# A minibinder against a Cro/C1-type HTH protein

The target is a Cro/C1-type HTH DNA-binding domain-containing protein from Negativicutes.

Target sequence: MHVEKTATWGGECMTNTVELEIAIIRAGLRKKQVAEALGITKEGLRLKMNNKTEFTASEIATLYKLLNLNFESQQKIFFTQSVE

Starting binder: QKEKIPFVNERENLLFQIVFKYPAVKKGKGEITVDGEEIPVSKINLEAFEEAQEEVMEEVSKSENPKLTRRELALLIADKIIEVILEALQQ

This is the structural model for those sequences.
């Protein structure tokens, strides 16, 4: 049941919700602080994290710096592909 | 399919390979395919992938392009990584 949140490069690129939540926790942040850094509401962040709306490239770049992601984490969170 | 793919598809295919194979790439195992060539991961400087991604993220932050999509961001990262790989092959 793991691939529902994974996109293929031939299709949609989706956010890995679980990995993003883990990265936020590891950064010592709460979702409210993350939403503030992106300039959106906590509800707006929830929708983006659950793939109801799309993160912009700017938001992804902001999260990259905010969460101190490395290459592997960034790819795993935002550029994950479906394995189907 | 192993047929030649248009340049855009090849870049997407490269990022797909990197994401899918990154655990093995991090351990120096396996190969990736660029322009129809299989390149042993042992010839690739993995720190350069980190630098390539960081460079692209910095440029995106400075440009403030509101229309840039996640897919376009992935392609910019792929372009920079391809440069890293091709430079590694020349050494």
């Amino acid at each position: 049941m793991h691939v529902e949140k994974t996109a293929t490069w031939g299709g949609e690129c989706m956010t890995n919700t679980v990995e993003l939540e883990i990265a936020i926790i590891r950064a010592g942040l709460r979702k409210k602080q993350v939403a503030e850094a992106l300039g959106i509401t906590k509800e707006g962040l929830r929708l983006k994290m659950n793939n109801k709306t799309e993160f912009t490239a700017s938001e992804i770049a902001t999260l990259y710096k905010l969460l101190n992601l490395n290459f592997e984490s960034q790819q795993k969170i935002f550029f994950t592909q479906s394995v189907e | 399919q192993k047929e030649k793919i248009p340049f855009v598809n090849e870049r997407e295919n490269l990022l797909f390979q990197i994401v899918f194979k990154y655990p093995a790439v991090k351990k120096g195992k396996g190969e990736i395919t660029v322009d129809g060539e299989e390149i042993p991961v042992s010839k690739i400087n993995l720190e350069a992938f980190e630098e390539a991604q960081e460079e692209v993220m910095e440029e995106v932050s400075k440009s403030e392009n509101p229309k840039l999509t996640r897919r376009e961001l992935a392609l910019l990262i792929a372009d920079k990584i391809i440069e890293v790989i091709l430079e590694a092959l020349q050494q």

All structures and binding outcomes described here come from computation, and none has been measured.

## The start of binder helix 3

R70N+R71K likely makes the binder far looser than the starting design, which serves as the template. In the template, binder Arg70 lies against target Cys13, Met14, Ile60, Phe78 and Phe79. It hydrogen-bonds to Thr15 and the backbones of Met14 and Phe78, and forms a salt bridge with target Glu54. Binder Arg71 only grazes the target.

The mutant has no reliable pose, so its contacts cannot be read. Asparagine is probably too short to replace arginine here, although the two substitutions are not separated.

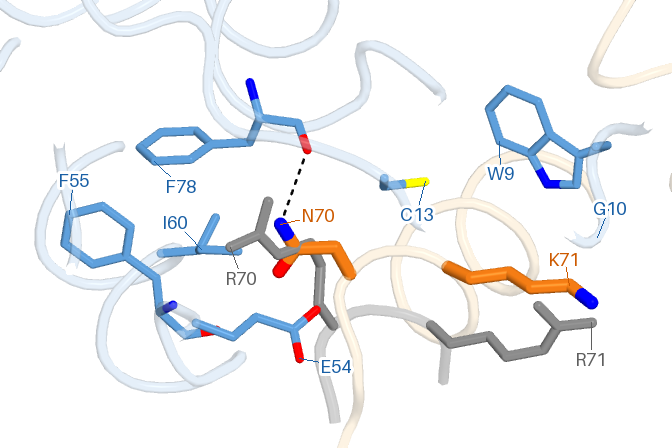
R70N+R71K near target Cys13, Glu54, Ile60 and Phe78, with old side chains in gray, new ones in orange and target residues in blue. In every panel, a dashed line is a polar contact in that particular model; only those that persist from model to model count as bonds in the text.

Carrying E3L+R70K, the binder forms a predicted interaction that matches the template's. Binder Lys70 gives up the salt bridge and the Thr15 bond, but still lies against target Ile60, Phe78 and Phe79 and bonds to the backbones of Cys13 and Phe78. A long chain with a positive tip may be sufficient. Binder position 3 makes no lasting contact in either form, and the template stands.

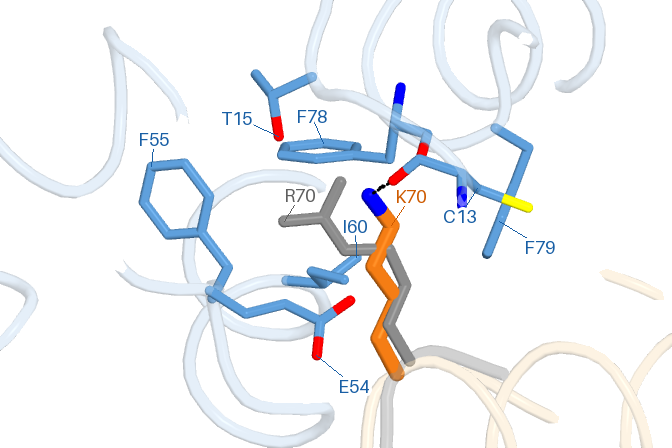
R70K beside target Cys13, Thr15, Glu54, Ile60, Phe78 and Phe79.

## Helix 1 and the neighborhood of target Phe78

In the model, F16R+V25L appears beneficial to binding, and this mutant becomes the template. Binder Phe16 rests on target Trp9 and Gln81, whereas Arg16 hydrogen-bonds to Gln81. Binder Leu15 also leaves Trp9, and binder Gln53 gains a bond to the backbone of target Asn70. Position 25 stays clear of the target. A polar partner may suit Gln81 better than a ring does, but neither substitution is tested alone.

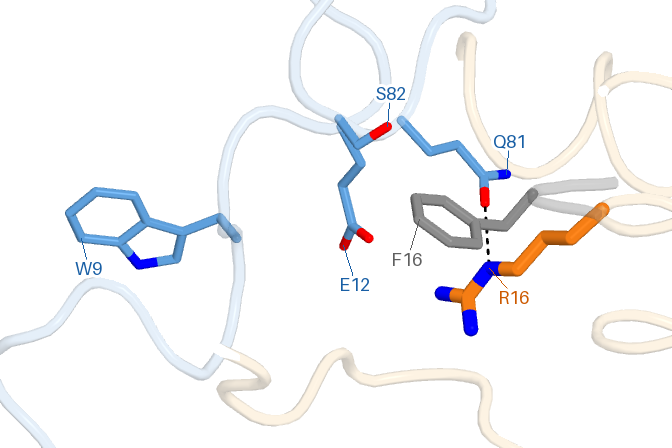
F16R with target Trp9, Glu12, Gln81 and Ser82.

With R70K alone, the binder is expected to bind just as tightly, and the template keeps its arginine. Lysine again forgoes target Thr15 and Glu54 while retaining the Cys13 and Phe78 backbone bonds and the packing on Ile60, Phe78 and Phe79. These shared contacts seem to matter more than the salt bridge.

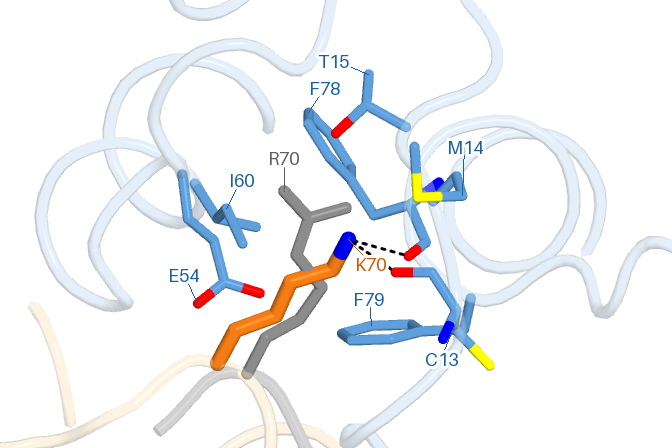
R70K among target Cys13, Thr15, Glu54, Ile60, Phe78 and Phe79.

I5L likely leaves the binder neither tighter nor looser, and is not retained. Neither isomer engages the target from this spot in helix 1. New contacts elsewhere, of binder Leu15 with target Trp9 and binder Arg71 with target Gly10, bring no evident advantage.

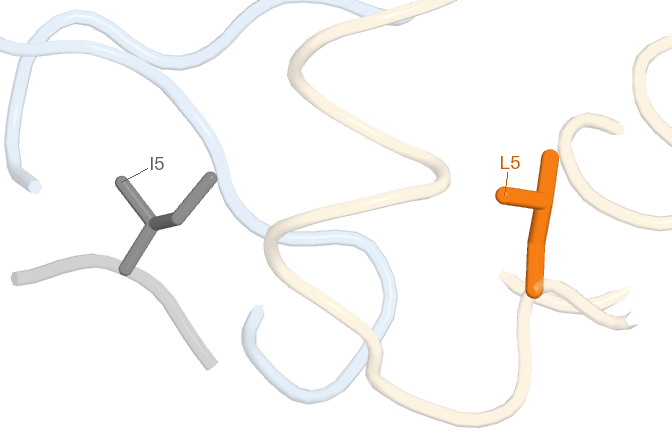
I5L, with the old binder laid onto the new pose and no target residue near enough to draw.

## Around target Phe71, and the binder's N terminus

Carrying E50K, the binder forms a weaker predicted interaction than the template, which stays in place. Glu50, in binder helix 2, packs against target Asn70 and Phe71 and hydrogen-bonds to the Phe71 backbone. Lys50 only brushes Phe71, and binder Gln53 loses its bond to Asn70. A carboxylate can accept a hydrogen bond from a backbone NH and lysine's ammonium group cannot, which plausibly explains the loss.

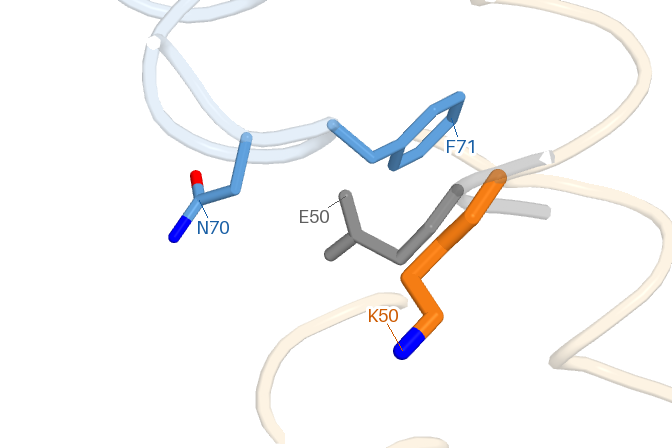
E50K beside target Asn70 and Phe71.

E3L by itself appears inconsequential for predicted binding and is set aside. Glu3, in the binder's N-terminal loop, only skims target Lys5, and leucine makes no persistent contact. The opposite charges evidently contribute little.

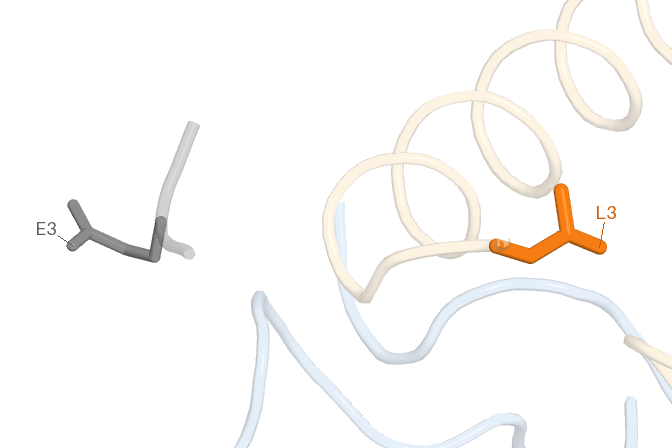
E3L, with the old binder superposed on the new pose and no target residue within drawing range.

With Q53D, the binder is expected to bind as tightly as the template, which is unchanged. Binder Gln53 bonds to target Gln75 and the Asn70 backbone. Asp53 bonds instead to Tyr64, Gln74 and the Phe71 backbone, while keeping the packing on all three. This part of the target offers several polar partners, and one set seems able to replace another.

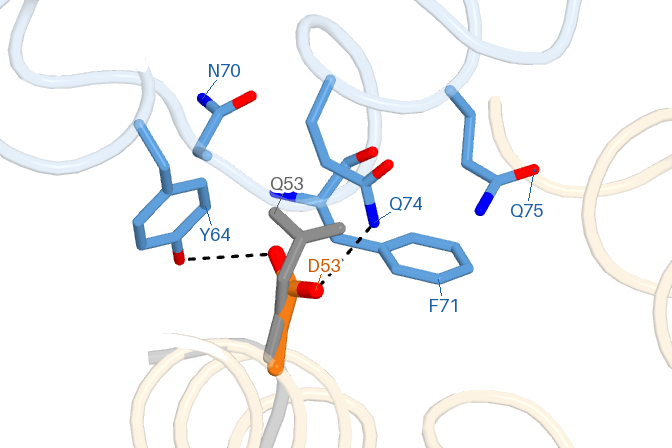
Q53D amid target Tyr64, Asn70, Phe71, Gln74 and Gln75.

E50N+R71V likely makes the binder no tighter and no looser, so neither substitution is kept. Binder Asn50 loses glutamate's packing on target Asn70 and Phe71 but preserves the Phe71 backbone bond. This suggests that position 50 needs an acceptor more than a negative charge. Binder position 71 remains marginal, with valine just reaching target Trp9 and Cys13.

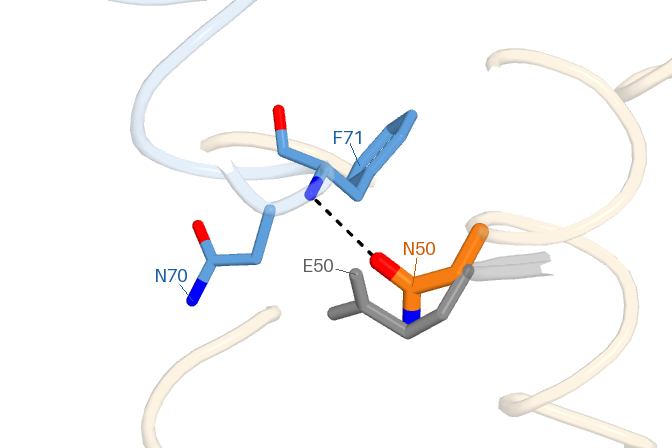
E50N next to target Asn70 and Phe71.

Carrying P23H+E50F, the binder forms a far weaker predicted interaction than the template, and the pair is dropped. Binder Phe50 packs against target Phe71, but its side chain cannot make the backbone bond. As with Lys50, binder Gln53 also lets go of target Asn70. The result fits a need for an acceptor at position 50. However, replacing a proline could also alter helix 1, even though binder position 23 only grazes target Glu72 before and after.

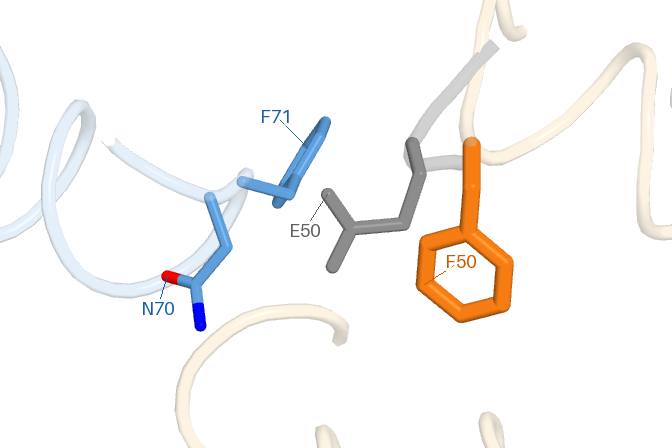
E50F alongside target Asn70 and Phe71.

E3Q appears to have no bearing on modelled binding and is not adopted. Binder Gln3 skims target Lys5 just as glutamate does, further evidence that charge here is dispensable.

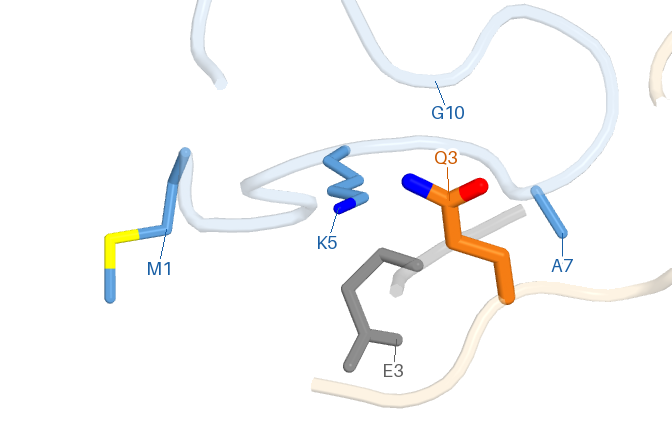
E3Q with target Met1, Lys5, Ala7 and Gly10.

With E50N+L68M, the binder is expected to bind just as tightly, and the template holds. Binder Asn50 once more keeps the bond to the target Phe71 backbone. In the loop before binder helix 3, Met68 rests on target Ala57 as leucine does, so either nonpolar side chain seems adequate.

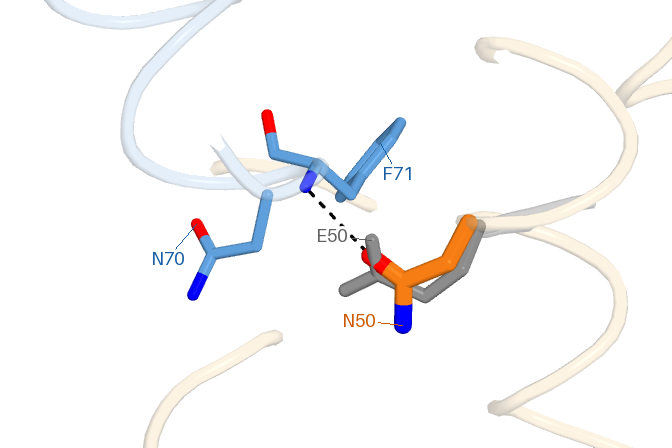
E50N near target Asn70 and Phe71.

## The target faces opposite helices 2 and 3

E38T+Q53N likely makes the binder tighter, and the mutant becomes the template. Binder Asn53 keeps its packing on target Phe71 and bonds to Gln74, giving up glutamine's contacts with Tyr64, Asn70 and Gln75. Binder Leu68 regains a backbone-to-backbone bond with target Ala57, while binder strand position 38 stays away from the interface.

The shorter amide may let the binder seat better. Yet Asp53 also yields the Gln74 and Ala57 bonds without a gain, so the contacts do not fully explain the result, and E38T may contribute.

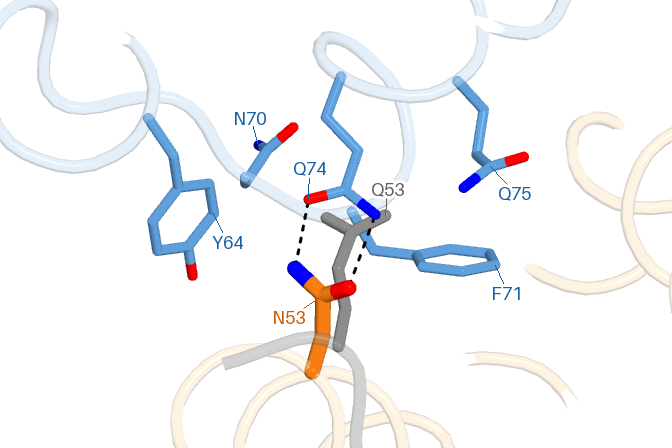
Q53N amid target Tyr64, Asn70, Phe71, Gln74 and Gln75.

Carrying A74R, the binder forms a stronger predicted interaction than the template and takes its place. Ala74, in binder helix 3, touches target Trp9 and Phe79. Arginine keeps Phe79, leaves Trp9 and reaches the backbone of target Gly11 with a hydrogen bond. Binder Arg70 also recovers its bond to the target Met14 backbone. This single substitution probably helps because arginine combines a nonpolar stem for the ring with a donor tip for the neighboring backbone.

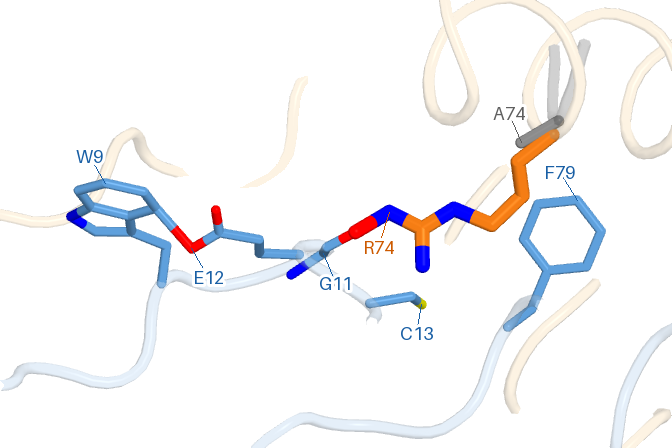
A74R with target Trp9, Gly11, Glu12, Cys13 and Phe79.

## The N terminus and the contacts of helices 1 and 2

Q1R appears immaterial to computed binding and is not carried forward. Binder Gln1 only brushes target Lys5, and arginine finds no stable partner, so there is little to gain or lose.

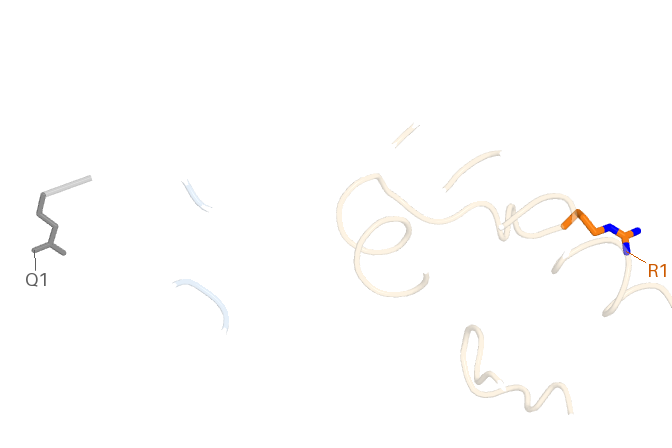
Q1R, with the old binder overlaid on the new pose and no target residue close enough to show.

With E54A+M57I, the binder is expected to bind more tightly, and this mutant becomes the template. Binder Glu54 lies against target Tyr64, which alanine scarcely reaches. Binder Ile57 keeps methionine's contacts with target Ala61 and Tyr64 and exchanges Gln74 for Lys65. Binder Arg70 loses its Met14 backbone bond. A compact, less flexible side chain may fit this target helix better, particularly beside a smaller neighbor, but the credit belongs to the pair.

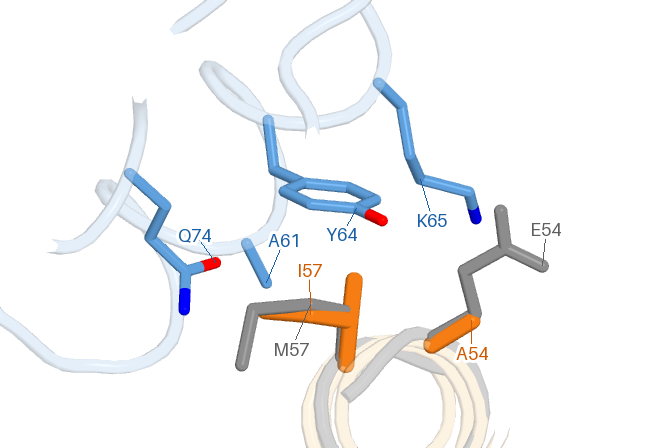
E54A+M57I facing target Ala61, Tyr64, Lys65 and Gln74.

L15H+N53W likely makes the binder far looser than the template, and is discarded. Binder Leu15 packs against target Phe71 and Gln75, whereas His15 leaves Phe71, bonds to Gln75 and touches Phe79. Binder Trp53 lies on target Tyr64 and Phe71 but loses asparagine's bond to Gln74.

The disturbance spreads: binder Val19 leaves target Phe71, and binder Glu50 and Arg70 lose their bonds to the Phe71 and Cys13 backbones. The bulky indole may force the surfaces out of register, or histidine may be too polar for leucine's place.

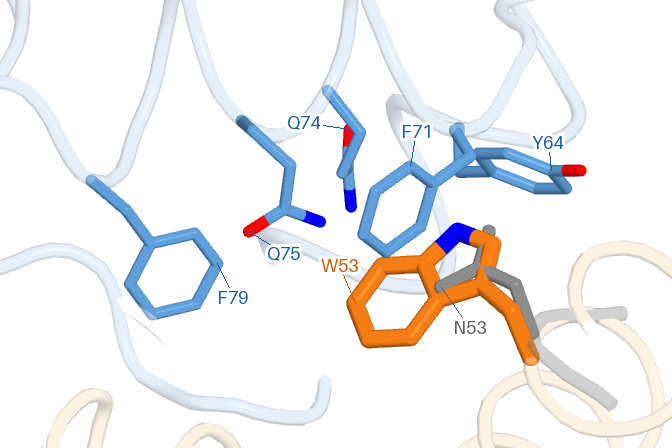
N53W among target Tyr64, Phe71, Gln74, Gln75 and Phe79.

## What the target wants from a binder

The best design carries F16R+V25L+E38T+Q53N+E54A+M57I+A74R. It is predicted to bind far better than the starting design, with a confidently modelled interface.

Final binder: QKEKIPFVNERENLLRQIVFKYPALKKGKGEITVDGETIPVSKINLEAFEEANAEVIEEVSKSENPKLTRRELRLLIADKIIEVILEALQQ

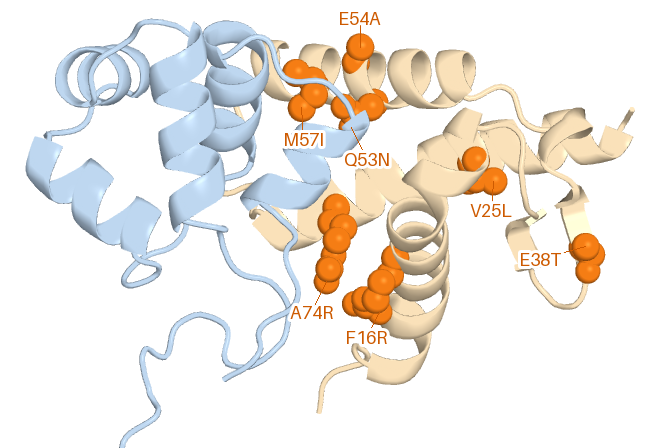
The final complex, with the target in pale blue, the binder in pale orange and side chains that differ from the start as orange spheres.

The predictions favor nonpolar cover over two regions. Binder Leu15, Ile18, Val19 and Tyr22 surround target Phe71. Binder Ile57, Val60, Leu68, Leu73 and Ile77 span the surface from target Tyr64 through Ala61 and Ala57 to Phe79. Binder Lys26 and Glu58 add salt bridges to target Glu72 and Lys65. Most of these positions are never varied, so their importance is inferred from structure.

Among the tested binder positions, the models favor a long, positive side chain at 70, either arginine or lysine, and an acceptor such as glutamate or asparagine at 50. Position 53 suits a modest polar residue, with asparagine in the best design. Arginine is preferred to alanine at 74, where it ends up against target Cys13 and Phe79. Arg16, and Ile57 with Ala54, are supported only as parts of paired substitutions.

The predictions argue against lysine at binder position 50 and, on evidence from double mutants, against phenylalanine at 50, a short residue at 70, and histidine at 15 together with tryptophan at 53. Changes at the binder's N terminus offer no predicted gain.